The binder covered a mostly helical surface of peptidyl-tRNA hydrolase from Cellia. A cluster of lysines marked one end of this surface, small side chains occupied the middle, and a more hydrophobic patch lay at the other end. A 68-residue minibinder met it with two helices and the loop between them.

Target sequence: MSALLRKLFATVGGSVVGGAPMKMVLVVRSDLGLKKGKIASQCAHAAVLCCMRAASAGCDAAGRGKMLDAWLRQGQPKIVLRVDSLQELHLLTERAESSGVIAEIVRDAGRTQVASGTETVLGLGPDRTEAIDSLVGHLKLL

Starting binder sequence: GARVFIYPDDDDDDAVEIEDLDELFDFLEDYYDKLDDDDDDDFKRFIIVAIDAAIALFRGNGTFTFYI

Modelled complex:
């Protein structure tokens, strides 16, 4: 309750970055027919890769670290979507990179179900919901 | 660091303590057979738990408990 009220107050009177809704998206290659445990593991891996990149020190743009912090404070909002081809996965990755949105591809080690190096899940963000939706608003839920 | 505990079924069973990301990924990939139903809502919650547990381990703070 009080966290929601504080978010609403900050949105009205605070900075755009501090109040903007954040989202992470996990995009699964449904054409691979992965078992449920593998899907969950690959999604979790993608999420960590995105967070590691957002938290990277050095020449990080000030916006990425702040967006990560906002995403965590907002309860880590995330949505899992699907594509049916490697080509779609790569198109999304290229569009995300061109827009400055973090994109991380998980490549399977080839121990189970698929060949080594198979690209299974794409993680996007965390970033502003508006930016994420412009990339993936047309995709189907998993 | 973070202490992550996962209850893998709805009985009185003891929690599984997950100490790092490698253990988490192994647990998740082996857990599939414990899902009795193919309910989409249960699977989506499983993915959410998987991601949140991974983030907890990545952040390294606190004690987290998850129910599958």
């Amino acid at each position: 309750m009080s966290a929601l009220l504080r978010k609403l107050f900050a949105t009205v009177g605070g900075s755009v970055v501090g109040g903007a809704p954040m989202k992470m998206v996990l995009v699964v290659r449904s054409d691979l027919g992965l078992k449920k445990g593998k899907i969950a593991s690959q999604c979790a891996h993608a999420a960590v890769l995105c967070c590691m990149r957002a938290a990277s020190a050095g020449c990080d743009a000030a916006g990425r670290g702040k967006m990560l912090d906002a995403w965590l404070r907002q309860g880590q909002p995330k949505i899992v979507l699907r594509v049916d081809s490697l080509q779609e996965l790569h198109l999304l990755t290229e569009r995300a990179e061109s827009s400055g949105v973090i994109a991380e591809i998980v490549r399977d080690a080839g121990r189970t179900q698929v060949a080594s190096g198979t690209e299974t899940v794409l993680g996007l963000g965390p970033d502003r919901t508006e930016a994420i939706d412009s990339l993936v608003g047309h995709l189907k839920l998993l | 660091g973070a202490r992550v505990f996962i209850y893998p079924d709805d009985d009185d069973d003891d929690a599984v303590e997950i100490e790092d990301l490698d253990e988490l990924f192994d647990f998740l990939e082996d857990y599939y057979d414990k899902l009795d139903d193919d309910d989409d809502d249960d699977f989506k919650r499983f993915i959410i738990v998987a991601i949140d547990a991974a983030i907890a381990l990545f952040r390294g703070n606190g004690t987290f408990t998850f129910y599958i």

All structures and binding outcomes described here were predicted by computer, and none was measured. Each round mutated the baseline, meaning the best design so far, and was judged against it.

## Round 1: Phe25Ser + Phe43Ala

Two binder rings were replaced by small side chains. Phe25, in the first helix, had rested on target Ala44 and His45, and Phe43, in the second, on target Lys36, Ile39 and Leu142. The variant ranked level with the baseline and was not kept. Ser25 hydrogen-bonded to target Ser41 and His45, while Ala43 retained only Lys36. The new bonds, with added packing from binder Leu21, Leu28 and Tyr32, may have offset the missing rings.

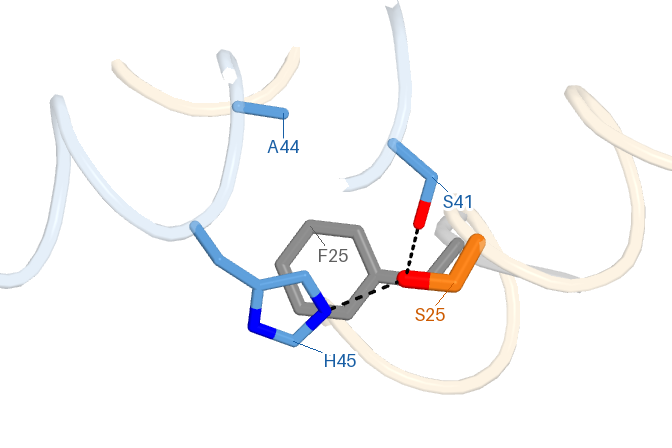
Phe25Ser beside target Ser41, Ala44 and His45, with the old side chain in gray, the new in orange and target residues in blue. Throughout, dashed lines are the polar contacts of just the one model drawn; a bond that most other predictions lack is treated as absent in the text.

## Round 2: Phe25Gln + Ile55Asn

Amides replaced binder Phe25, which lay against target Ala44 and His45, and second-helix Ile55, which nestled among target Ala47, Cys51, Trp71 and Gln76. Computed binding went down sharply. Gln25 only grazed target Ser41. Asn55 exchanged its packing for a hydrogen bond to target Gln76, while binder Asp52 lost its own bond to that residue. Since position 25 had already accepted a polar residue, putting an amide in the hydrophobic site at 55 was probably the greater cost, although neither mutation was tested alone.

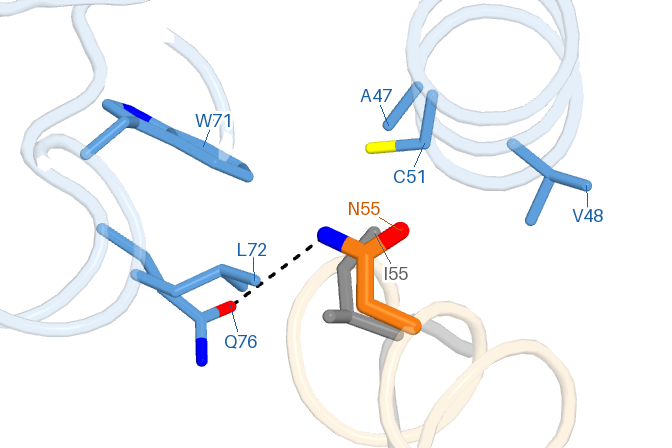
Ile55Asn among target Ala47, Cys51, Trp71 and Gln76.

## Round 3: Leu28Val + Asp52Asn

In the binder's first helix, Leu28 had touched target Ser41. In the second, Asp52 had formed a hydrogen bond with target Gln76 and a salt bridge with Lys78. Mutating both was computed to be neutral, and the baseline stood. Val28 reached target Ala40 as well as Ser41, and Asn52 hydrogen-bonded to Lys78, suggesting that an uncharged polar partner could serve this lysine.

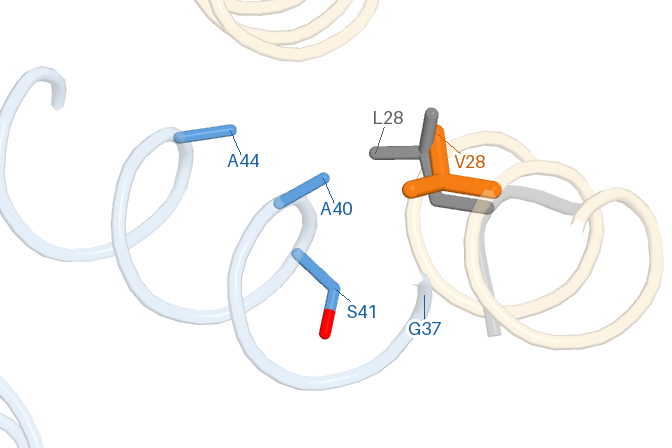
Leu28Val near target Gly37, Ala40, Ser41 and Ala44.

## Round 4: Glu29His

Glu29, on the binder's first helix, had lain against target Lys38 and Ser41, making a salt bridge to the former and a hydrogen bond to the latter. With histidine in its place, the design ranked lower. His29 still touched Lys38 but made neither polar interaction, presumably because a largely neutral ring could not stand in for a carboxylate beside a lysine.

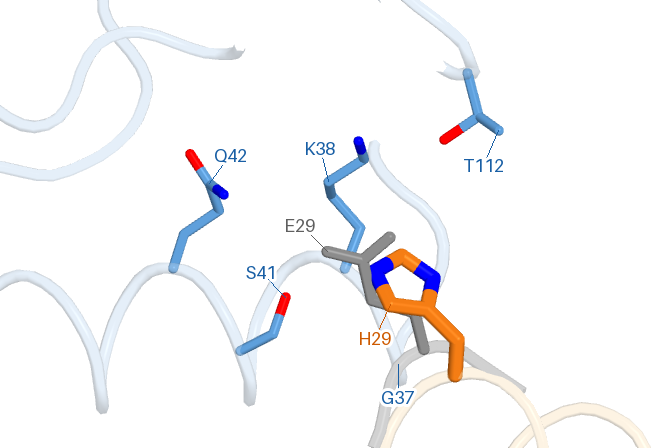
Glu29His facing target Lys38 and Ser41.

## Round 5: Glu29Tyr

Tyrosine next replaced the binder glutamate that engaged target Lys38 and Ser41. The mutation was computed to be unfavorable. Tyr29 left both partners and settled against target Thr112, forming a hydrogen bond there. That contact apparently did not repay the loss of the charge pair and the bond to serine.

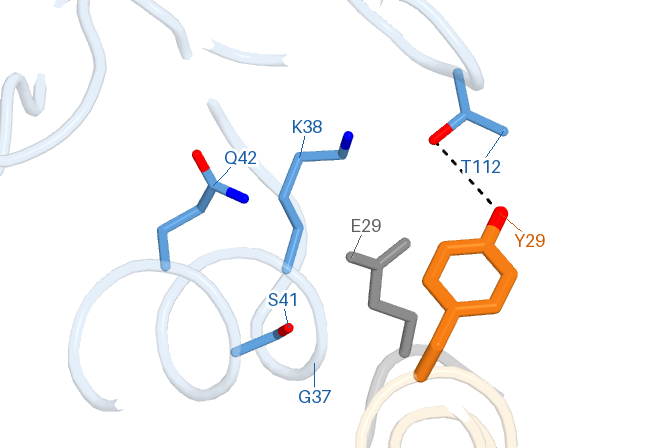
Glu29Tyr with target Lys38, Ser41 and Thr112.

## Round 6: Phe46His

Binder Phe46, in the second helix, had covered target Ala40. The modelled interface deteriorated when it became histidine. His46 found no lasting contact with the target, and binder Phe43 slipped off target Leu142. An alanine side chain offers only a methyl group, which likely suited the nonpolar phenyl ring better than a smaller, polar imidazole.

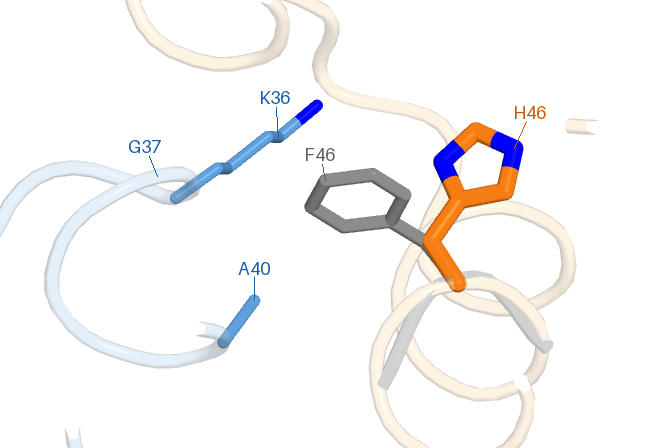
Phe46His near target Lys36, Gly37 and Ala40.

## Round 7: Asp38Asn + Phe58Met

Asp38, in the binder's loop, had formed a salt bridge with target Lys36, and Phe58, late in the second helix, had leaned on target Cys51 and Met52. Computed binding held about steady, and neither mutation was carried forward. Asn38 only brushed Lys36, while Met58 lay against target Val48 and Cys51. The loop's charge pair thus seemed dispensable, and methionine an adequate hydrophobic substitute, though opposing effects could have cancelled.

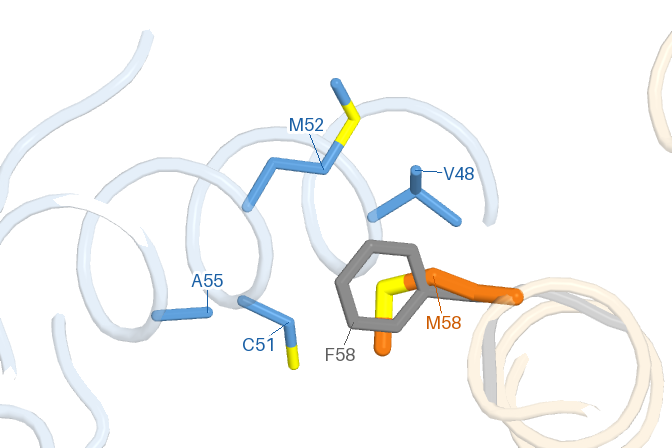
Phe58Met beside target Val48, Cys51, Met52 and Ala55.

## Round 8: Tyr67His

Tyr67 sat on the binder's second strand, with no persistent target contact. The histidine variant was about equal by the score and was set aside. His67 did not engage the target either, which probably explained the indifference.

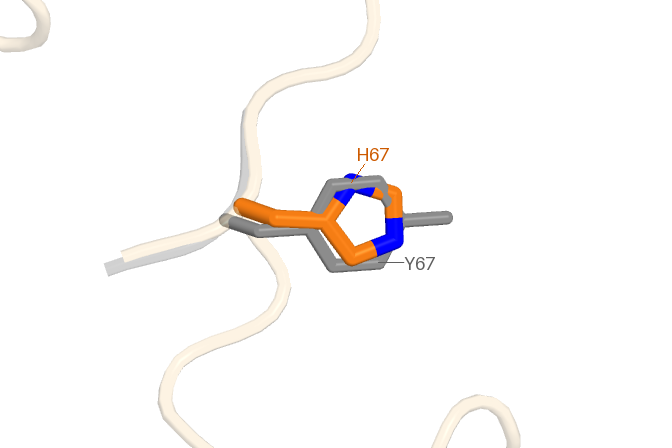
Tyr67His, with no target residue near enough to be drawn.

## Round 9: Glu29Arg + Arg59Tyr

One mutation reversed the charge of binder Glu29, the partner of target Lys38 and Ser41. The other replaced second-helix Arg59, which had rested on target Leu72. The pair ranked far lower than the baseline. Arg29 made only glancing contact with target Gly37. Tyr59 met target Cys51 and Ala55 and hydrogen-bonded to the Cys51 backbone, while binder Asp52 lost its bond to target Gln76. A positive charge near Lys38 was a plausible cause of the drop, but the tyrosine's share could not be separated.

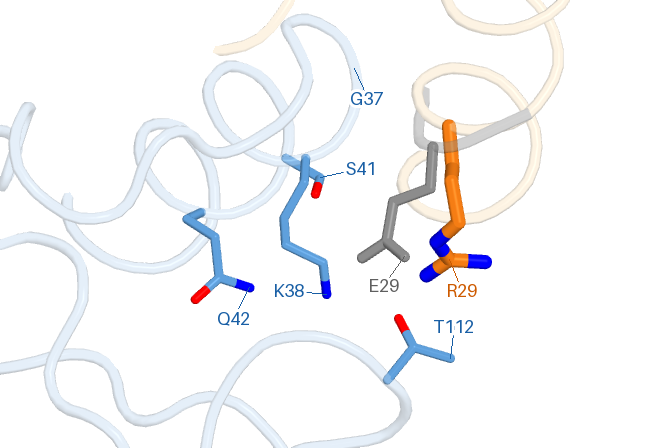
Glu29Arg near target Gly37, Lys38 and Ser41.

## Round 10: Phe43Tyr + Asp52His

Binder Phe43 had touched target Lys36, Ile39 and Leu142, and binder Asp52 had linked target Gln76 and Lys78. The double mutant was inferior by the score. Tyr43 kept Lys36 and Leu142 but lost Ile39, His52 made only a hydrogen bond to Lys78, and binder Ile55 parted from target Trp71. Alanine and asparagine had been tolerated at these respective positions, so added bulk at either may have disturbed the seating of the second helix.

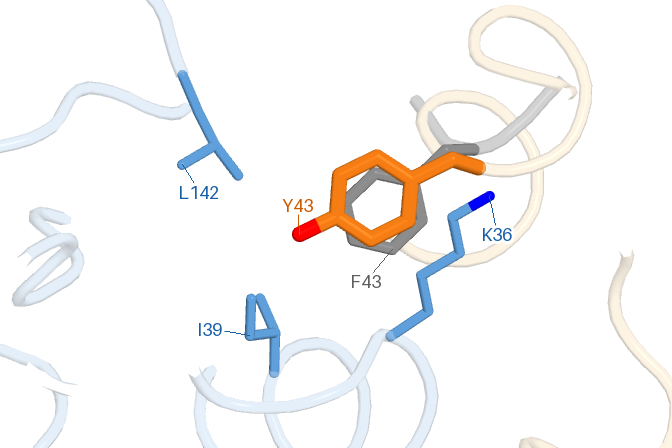
Phe43Tyr among target Lys36, Ile39 and Leu142.

## Round 11: Leu35Val

Leu35, in the loop between the binder's helices, had no stable contact with the target. On shortening it to valine, computed binding went up, and the variant became the baseline. Val35 likewise stayed off the target, and binder Phe43 lost its contact with target Leu142. The contacts did not explain the gain, though a β-branched residue might have altered the loop's preferred shape.

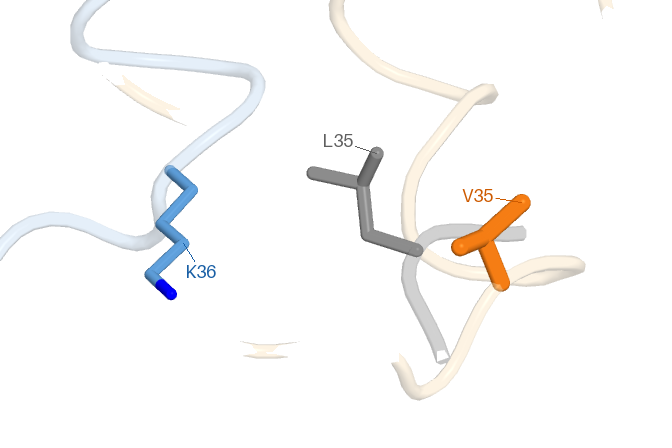
Leu35Val in the vicinity of target Lys36.

## Round 12: Glu29Tyr

On the baseline carrying Val35, tyrosine again replaced binder Glu29, with its salt bridge to target Lys38 and hydrogen bond to Ser41. The design ranked lower. This time the ring stayed against both target residues but bonded to neither, implying that filling the space was no substitute for the polar interactions.

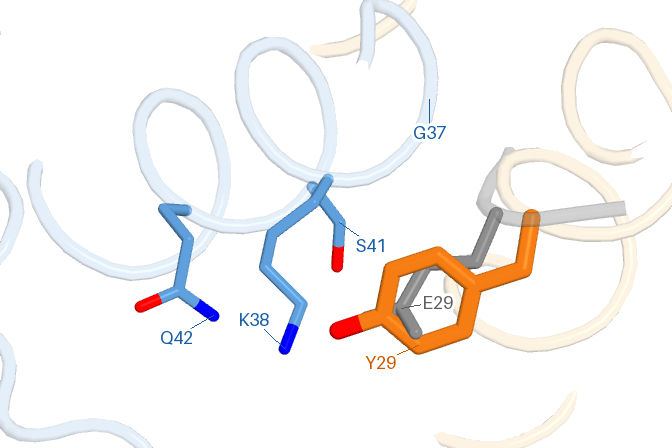
Glu29Tyr alongside target Gly37, Lys38, Ser41 and Gln42.

## Round 13: Phe58Trp

Binder Phe58, which lay on target Cys51 and Met52, was enlarged to tryptophan. The ranking was essentially unchanged, so the baseline kept phenylalanine. Trp58 held both contacts and extended to target Val48 and Ala55, while target Ala47 touched binder Ile51 in place of Ile55. The hydrophobic patch appeared to have room for an indole, but wider coverage alone brought no predicted benefit.

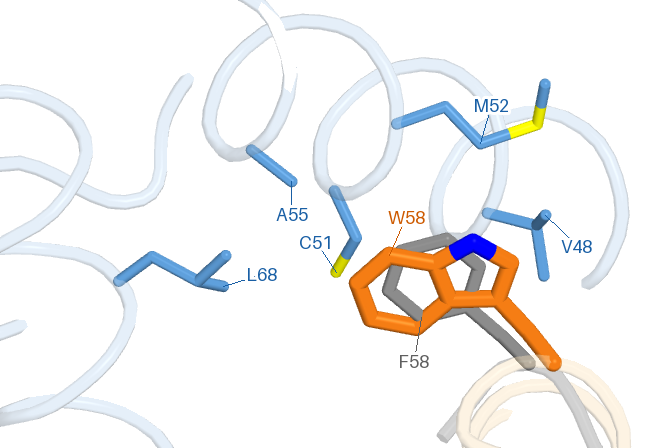
Phe58Trp against target Val48, Cys51, Met52 and Ala55.

## Round 14: Asp42Leu + Phe58Trp

The same replacement of binder Phe58, over target Cys51 and Met52, was combined with a mutation of Asp42, a second-helix residue lacking any sustained target contact. The modelled interface improved, and both mutations joined Val35 in the baseline. Trp58 again spanned target Val48, Cys51, Met52 and Ala55, whereas Leu42 found no regular partner on the target. Nearby, binder Phe43 regained target Leu142 and binder Phe46 reached target Gly37, although binder Asp38 lost a backbone hydrogen bond to target Lys36.

Because tryptophan alone had been neutral, the gain pointed to Leu42, by itself or together with Trp58. Leucine favors helices more than aspartate does, and it may have steadied the segment bearing the two phenylalanines.

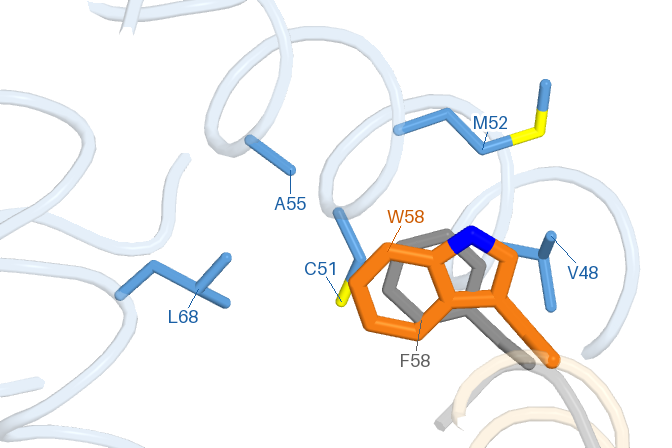
Phe58Trp with target Val48, Cys51, Met52, Ala55 and Leu68.

## Round 15: Glu29Tyr

Binder Glu29 still paired with target Lys38 and Ser41 when tyrosine was introduced into the updated baseline. The mutation was once more computed to be unfavorable. Tyr29 touched both residues without a salt bridge or hydrogen bond, so the changes elsewhere had apparently not relieved the need for a carboxylate.

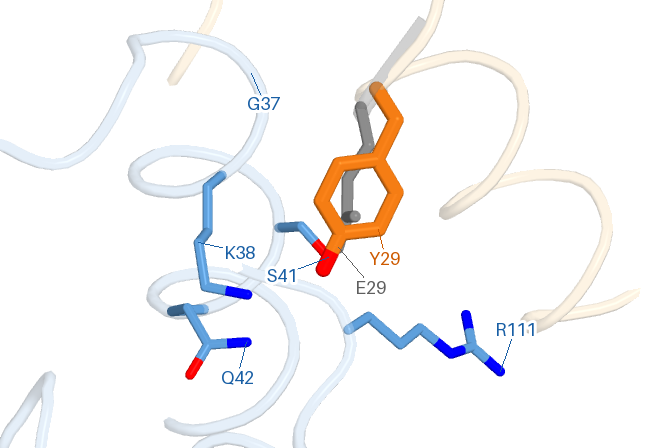
Glu29Tyr near target Lys38, Ser41 and Arg111.

## Round 16: Phe43Glu + Ile51Trp

Both mutations fell in the binder's second helix, where Phe43 had contacted target Lys36, Ile39 and Leu142, and Ile51 had fitted against target Leu26, Cys43 and Lys78. Computed binding went down. Glu43 touched only Lys36 and formed no salt bridge. Trp51 lost Cys43 but added target Met24, Ala47 and Trp71. Elsewhere, binder Asp33 gained contacts with target Lys35 and Gly37, while binder Tyr32 left target Lys36 and binder Phe46 left target Gly37 and Ala40. The bulky indole may have displaced the helix, or glutamate may have suited its hydrophobic neighbors poorly. The paired mutations left the cause unresolved.

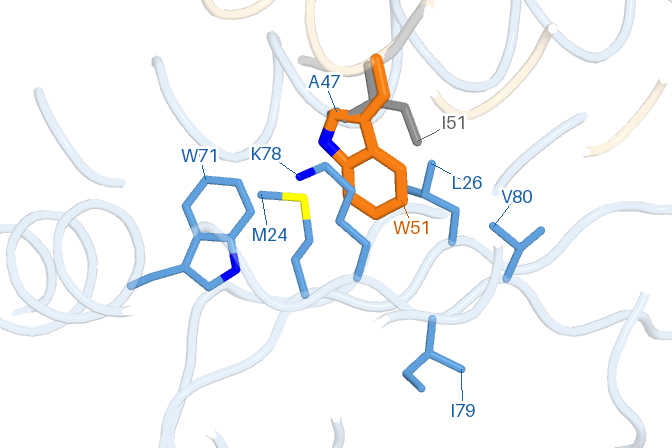
Ile51Trp among target Met24, Leu26, Ala47, Trp71 and Lys78.

## The resulting design and the target's preferences

The best design overall came from round 14 and carried Leu35Val + Asp42Leu + Phe58Trp. It ranked higher than the starting binder, and its interface was predicted with confidence.

Final binder sequence: GARVFIYPDDDDDDAVEIEDLDELFDFLEDYYDKVDDDDDDLFKRFIIVAIDAAIALWRGNGTFTFYI

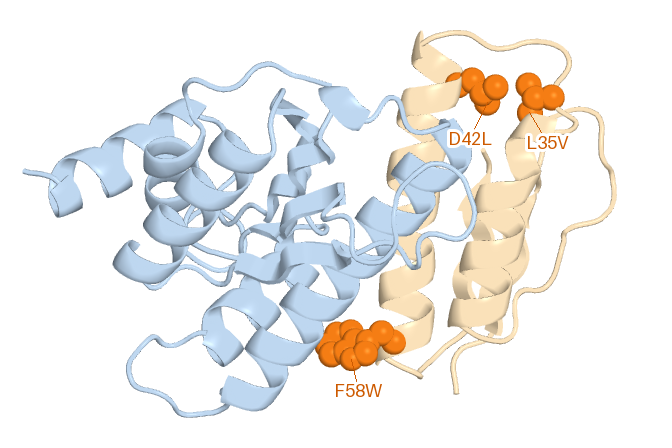
The whole final complex, with the target in pale blue, the binder in pale orange and side chains that differ from the start as orange spheres.

The predictions favored a binder that met the target's lysine-rich end with an acid and covered the adjoining surface with nonpolar side chains. The clearest preferences were for glutamate at binder position 29, facing target Lys38 and Ser41, and for phenylalanine over histidine at 46, above target Ala40. Binder Ile51 and Ile55 supplied the central packing and appeared worth keeping, though that evidence came from paired mutations. Position 58 accepted phenylalanine, methionine or tryptophan, all hydrophobic. Within the pairs tested, the binder also tolerated serine at 25, valine at 28, alanine at 43 and asparagine at 38 or 52.

The models disfavored histidine or tyrosine at binder position 29 and, less separably, arginine there, a polar residue at 55, added bulk at 51 or 52, and tyrosine or glutamate at 43. Extra contacts were no guarantee of a higher rank. Both predicted gains involved binder residues without a steady hold on the target, Val35 and Leu42, which suggested that this surface also rewarded suitable support behind the contacting side chains.